User: The target is an archaeal HNH domain-containing protein: MTLKQSTTQIVNSMIDEYGFLFCQYCNRSDGPLSPPHHIIFKSERPGHPELHNVRNLILLCFECHDKFHGKIKGFTKHGMRKELIVERNLNKLFGD

The starting nanobody, numbered sequentially, is: EVQLVESGGGLVQAGGSLRLSCVASGIDIGLRNMAWYRQPPGNERDWVATIISSFEVEADSVKGRFTVSRDNAKNTLYLQMNSLEPEDTATYYCWDFNRKIWGQGTLVTVSS

In silico complex, binder last:
């Protein structure tokens, strides 16, 4: 499944269920969203068939996107990404 | 105060192409999550395509035929429609997810 196909599924699900788009981490709906972000990075699993699975993609507002990329220094150690890996059961999805 | 104005609709034969425009005022379209919807005669509005920052997605029914884009300098959202089918006949609207506003719509009629 391509990144575009998976992003379409995420957007369709939000529109179908809620009627609007929102940040999938902080739930704000009053601002723009960044492009979909991989939770397990391409560099960590190059070429893996599940890289673009909807469970490994998240729509974030720009503030949460900055946290996820470590612009405020914390996500890899204190756990935004680690929480998402556990919460979405991504280790099982990737066969780890 | 905030306005979205669609244009570019018209009558086109099946297999043809059209490009719709949505000119915005009162907002900066480059800072918004924007979408195109369509309303076939006698039916509800259906989602067509969304642009999020620089990333775009289309509904399965129009995948490979329609493309959403924008020109921030002109404050305009576009929908390029190719390989049009009679089932694409509808009034097309642009939508701003953040302000939750609609344009007035532009009618597209696809004849067989």
């Amino acid at each position: 499944m391509t990144l575009k196909q998976s992003t379409t599924q995420i957007v369709n699900s939000m529109i179908d269920e809620y009627g609007f788009l929102f940040c999938q981490y902080c739930n704000r709906s009053d601002g723009p969203l960044s492009p979909p972000h991989h939770i397990i990075f391409k560099s960590e699993r190059p070429g893996h068939p599940e890289l673009h699975n909807v469970r490994n993609l998240i729509l974030l507002c720009f503030e949460c996107h900055d946290k996820f990329h470590g612009k405020i220094k914390g996500f890899t150690k204190h756990g935004m990404r680690k929480e998402l890996i556990v919460e979405r059961n991504l280790n099982k999805l990737f066969g780890d | 105060e905030v306005q979205l104005v669609e244009s570019g609709g018209g009558l086109v034969q099946a297999g043809g192409s059209l490009r719709l425009s949505c000119v915005a005022s009162g907002i900066d379209i480059g800072l918004r999550n924007m979408a195109w919807y369509r309303q076939p005669p006698g039916n509800e509005r259906d989602w067509v395509a969304t642009i999020i920052s620089s990333f775009e997605v289309e509904a399965d029914s129009v995948k490979g035929r329609f493309t959403v884009s924008r020109d921030n300098a002109k404050n305009t959202l576009y929908l390029q429609m190719n390989s049009l089918e009679p089932e694409d006949t509808a009034t097309y609207y642009c939508w701003d997810f953040n302000r939750k506003i609609w344009g007035q719509g532009t009618l597209v009629t696809v004849s067989s």

Advisor: None of these binders has been made or assayed, so all structures and binding effects are predictions.

User: What does R32N do in the nanobody's CDR1?

Advisor: It is predicted to improve binding and becomes the working design. The starting nanobody has no reliable placement on the target, and N32 makes no consistent contact, so contacts don't explain the gain.

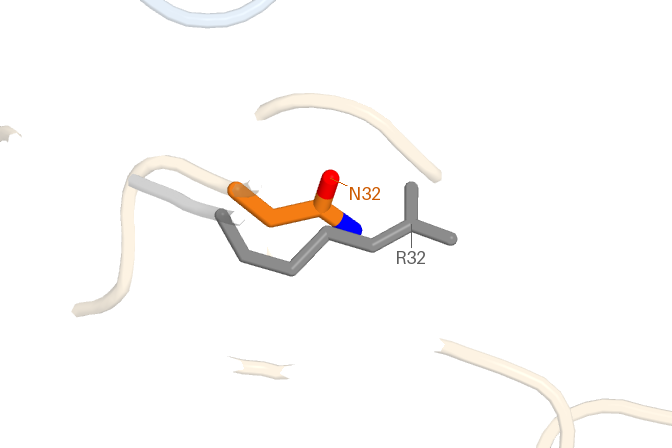
R32N, with no target residue near enough to draw; close-ups show old side chains in gray, new ones in orange and target residues in blue. The close-ups each come from a single predicted structure, whose polar contacts are dashed; the text follows the consensus of the predictions, so the two can differ.

User: And N33D, next door?

Advisor: Predicted affinity is higher, so it stays. D33 preserves the asparagine's hydrogen bond to the backbone of target L33 and adds packing against target P32 and L33. The binder's F55 also reaches target L3, suggesting closer seating overall.

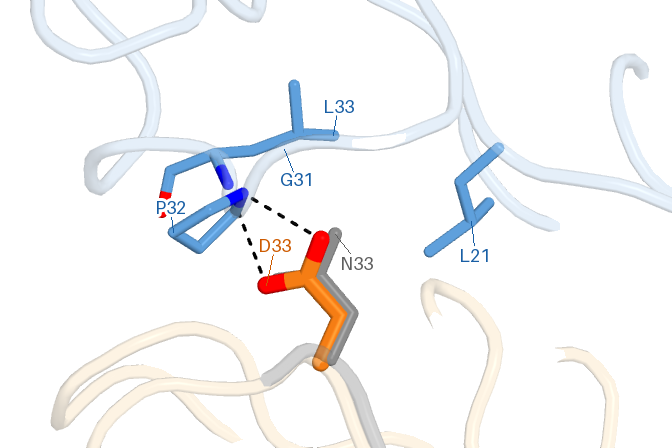
N33D with target L21, G31, P32 and L33.

User: What about E58D in CDR2?

Advisor: Predicted binding is about the same, and E58 remains. Either acid forms a salt bridge with target K4, whose flexible side chain may accommodate both lengths.

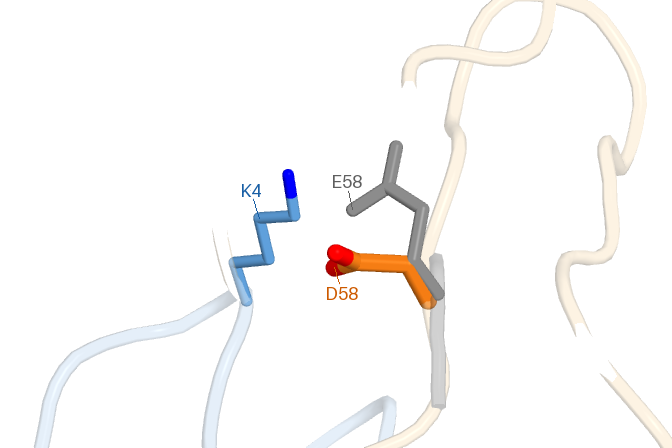
E58D with target K4.

User: How does S53F/N98I fare?

Advisor: The pair is predicted to improve binding and joins the working design. In CDR2, F53 keeps the serine's contact with target P35 and extends to F62. In CDR3, I98 trades a hydrogen bond to the backbone of target G31 for packing along D30, G31 and P32, while binder D33 loses some packing. Burying more nonpolar surface probably helps, though the credit cannot be divided.

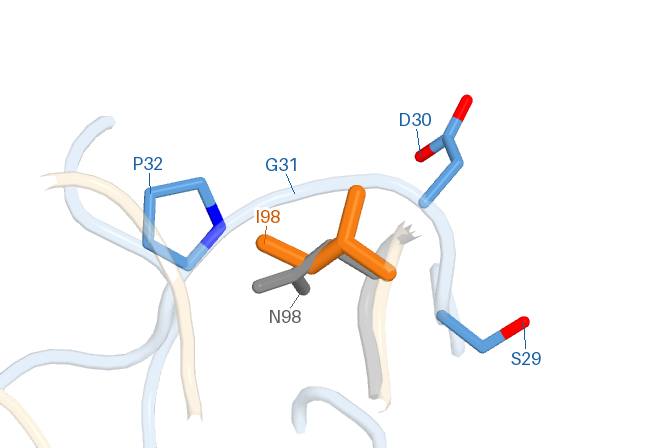
N98I with target S29, D30, G31 and P32.

User: What happens with T50Y/F53Y in CDR2?

Advisor: Predicted affinity is far lower, so both are dropped. T50 only grazes target V11, I15 and L21, and F53 rests against P35 and F62; with the tyrosines, the model cannot place the binder reliably. Crowding at 50 or an ill-suited hydroxyl at 53 could be responsible.

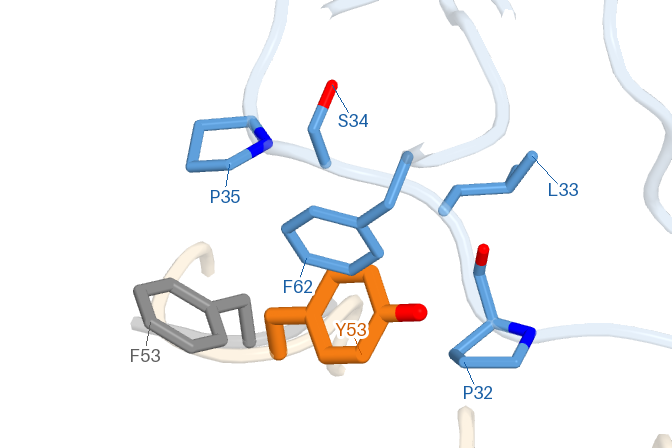
F53Y overlaid on the working design's pose, with target P32, L33, S34, P35 and F62.

User: And F55V, in the same loop?

Advisor: It is predicted to impair binding severely, and F55 stays. The ring spans target L3, K4, T7 and P36, whereas valine touches only P35, and binder I98 loses target D30. Valine seems too short to bridge the helix and loop.

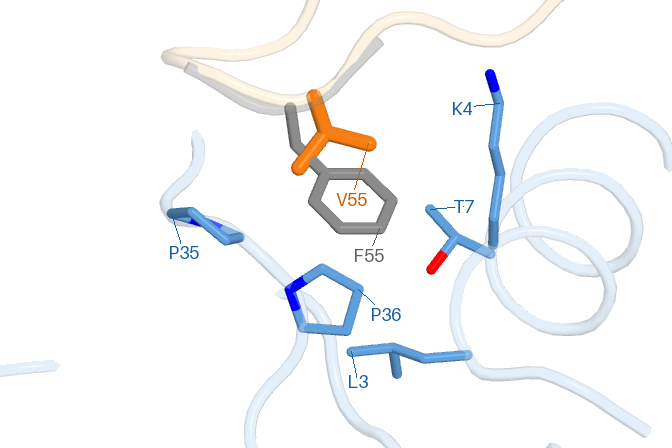
F55V with target L3, K4, T7, P35 and P36.

User: What about F55L?

Advisor: Predicted affinity again falls sharply, and leucine is discarded. The ring's contacts give way to an uncertain binding mode, suggesting that hydrophobicity alone is insufficient here.

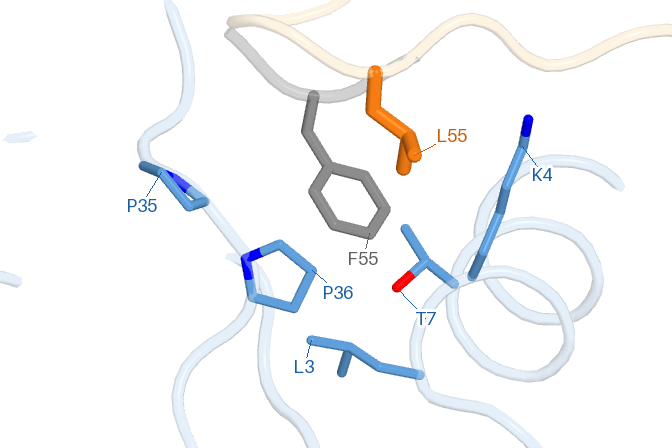
F55L with target L3, K4, T7, P35 and P36.

User: How does L31Y/F55M compare?

Advisor: Predicted affinity hardly changes, so the working design stands. Binder residue 31 merely brushes target P32 either way. M55 retains target L3, T7 and P36 but loses K4; its long, flexible chain may mimic the ring's reach. New packing by binder D33 on target L33, and a hydrogen bond from binder K100 to the target's S29 backbone, may also compensate.

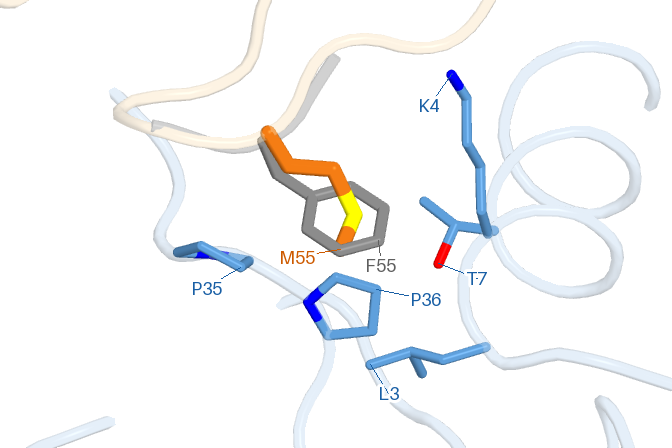
F55M with target L3, K4, T7, P35 and P36.

User: What does F53V/F55V do?

Advisor: This pair is predicted to impair binding greatly and is not kept. V53 gives up target P35 and F62 for a faint touch on L33, and V55 again reaches only P35. Binder D33 and T50 gain packing on target L21 and V11 respectively, apparently too little to replace the rings. F55V is very damaging alone, so the cost of F53V is unclear.

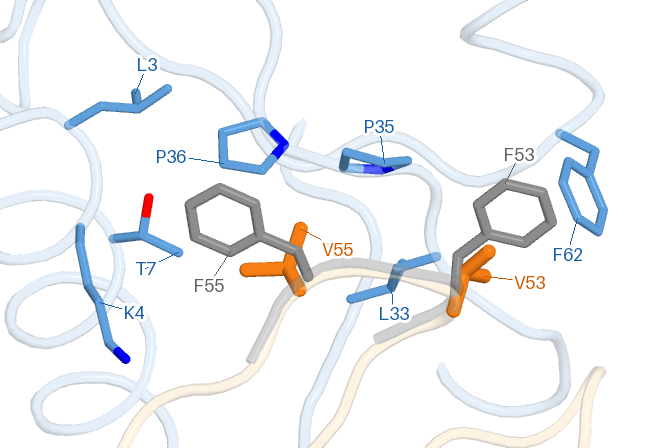
F53V/F55V with target L3, K4, T7, L33, P35, P36 and F62.

User: And F55W?

Advisor: Predicted affinity is much lower, so phenylalanine remains. No dependable placement emerges. Tryptophan may be too bulky for the space F55 fills among target L3, K4, T7 and P36.

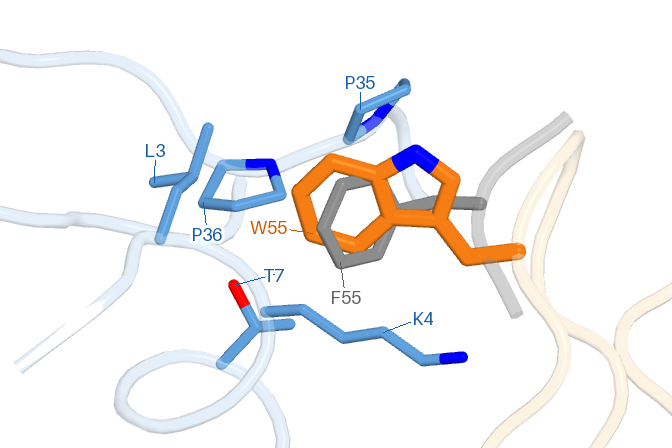
F55W with target L3, K4, T7, P35 and P36.

User: Back in CDR1, what about D33T?

Advisor: Predicted binding is essentially unchanged, and D33 is retained. Threonine loses the packing on target P32 and the hydrogen bond to L33's backbone, only skimming L21 and L33. Binder I52 also loses target L21. The contacts don't explain why these losses cost so little.

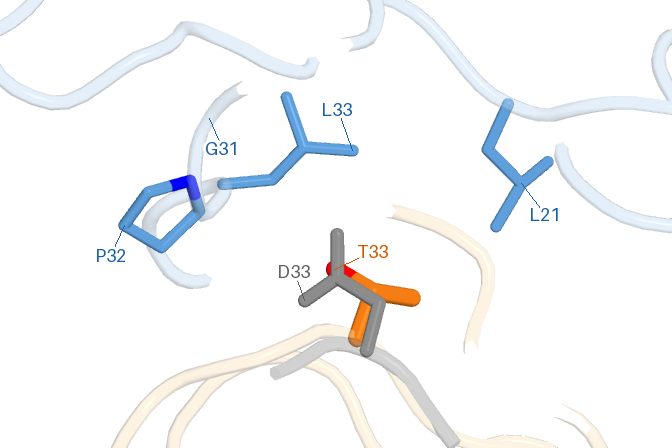
D33T with target L21, G31, P32 and L33.

User: How does F53Y/I98D turn out?

Advisor: The combination is predicted to impair binding heavily and is set aside. Y53 keeps target P35 and F62, while D98 keeps G31 and P32 but loses D30. Binder F55 loses target K4, although K100 gains a hydrogen bond to the target's S29 backbone. Repulsion between D98 and target D30 is plausible, but the tyrosine could also contribute.

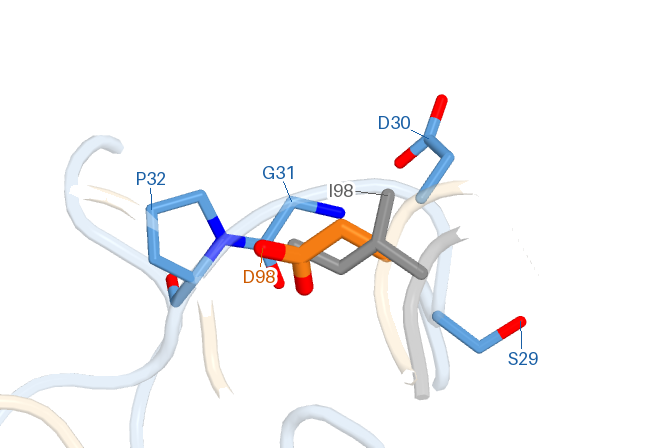
I98D with target S29, D30, G31 and P32.

User: What about F97L in CDR3?

Advisor: Predicted affinity drops steeply, so F97 stays. Its ring lies against target I15, F20 and L21, and with leucine the binder's position becomes uncertain. This hydrophobic patch probably needs the broader, flat side chain.

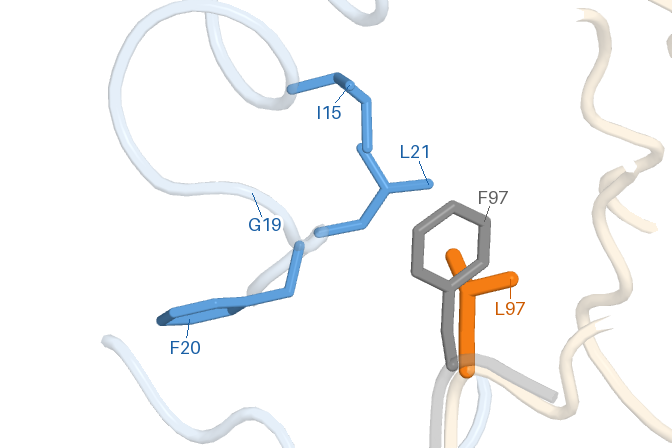
F97L with target I15, G19, F20 and L21.

User: And I52L/I98V?

Advisor: There is little change in predicted affinity, and both isoleucines remain. In CDR2, residue 52 shifts from target L21 and L33 to L59, while V98 holds G31 and P32 but loses D30. Binder F55 adds target P35, and K100 hydrogen bonds to the target's S29 backbone. These similar nonpolar residues seem to redistribute contacts without net benefit.

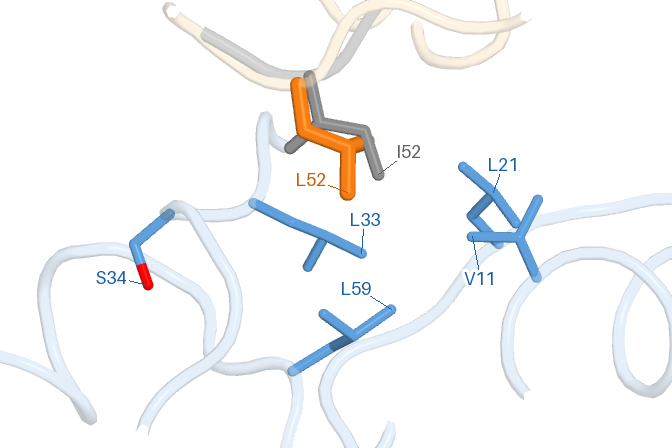
I52L with target V11, L21, L33, S34 and L59.

User: What does T50I/E58D do?

Advisor: It is predicted to improve binding, and both substitutions are carried forward. Like threonine, I50 only lightly touches target V11, I15 and L21, and D58 maintains the salt bridge to K4. Elsewhere, binder E56 gains a salt bridge to K4, framework W47 hydrogen bonds to target N12, and D33 packs against target L33, while V57 loses target V11 and I98 loses P32. E58D alone was neutral in an earlier design, hinting that isoleucine better suits the nonpolar surroundings, though the two may act together.

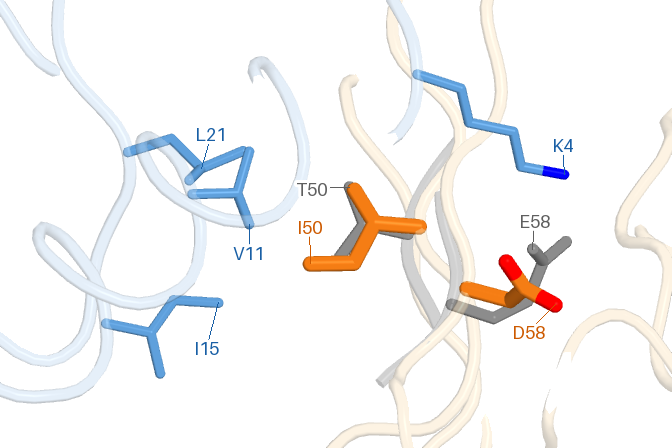
T50I/E58D with target K4, V11, I15 and L21.

User: And D58W?

Advisor: Predicted affinity is far lower, and D58 stays. Tryptophan makes no lasting contact, and both D58's and E56's salt bridges to target K4 disappear. New packing by binder I50, I98 and K100, on target V11, P32 and F20 respectively, apparently cannot replace that charge pairing.

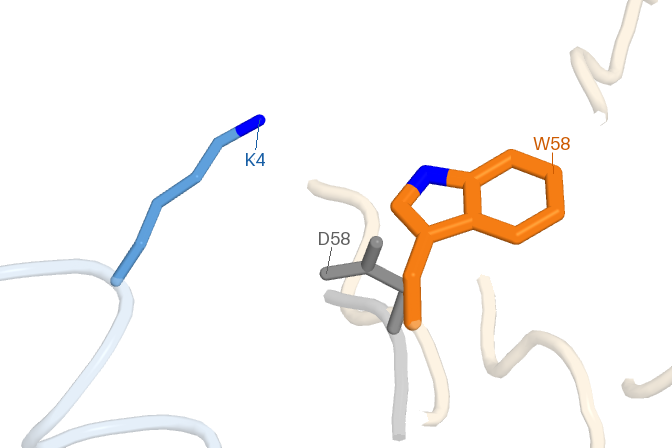
D58W with target K4.

User: Which design is best overall?

Advisor: The one carrying R32N/N33D/T50I/S53F/E58D/N98I, which has a confidently modelled interface and far higher predicted affinity than the start: EVQLVESGGGLVQAGGSLRLSCVASGIDIGLNDMAWYRQPPGNERDWVAIIIFSFEVDADSVKGRFTVSRDNAKNTLYLQMNSLEPEDTATYYCWDFIRKIWGQGTLVTVSS

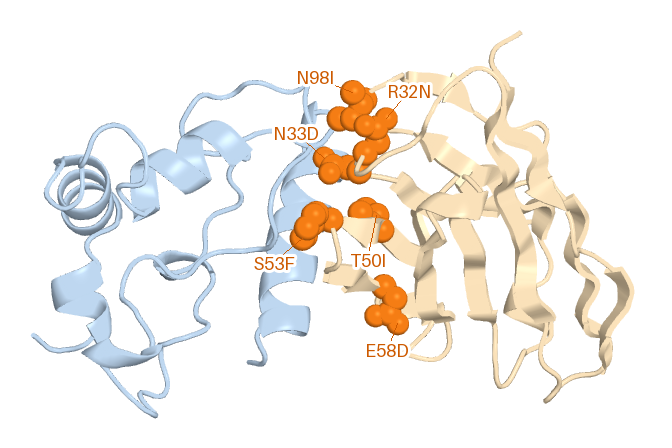
The final complex, with the target pale blue, the binder pale orange and side chains that differ from the start as orange spheres.

User: What does this target want from a binder?

Advisor: The predictions favor well-fitted hydrophobic side chains with acids beside target K4. Binder F97 covers target I15, F20 and L21, F55 spans L3, T7, P35 and P36, and F53 meets P35 and F62. Binder E56 and D58 pair with K4, and either acid serves at 58.

Around these, binder W47 lies along the target helix from T8 to I15 and hydrogen bonds to N12, with V57 against T7 and T8. Aliphatic residues suit binder positions 50, 52 and 98, the last beside target D30 and G31. The predictions prefer asparagine to arginine at 32, and aspartate to asparagine at 33, where it hydrogen bonds to the target backbone, though threonine does about as well.

They disfavor leucine at 97, tryptophan at 58, and valine, leucine or tryptophan at 55, where methionine is tolerated alongside L31Y. Tyrosine at 50 or 53, valine at 53 and aspartate at 98 are also suspect, although each appears only in a pair.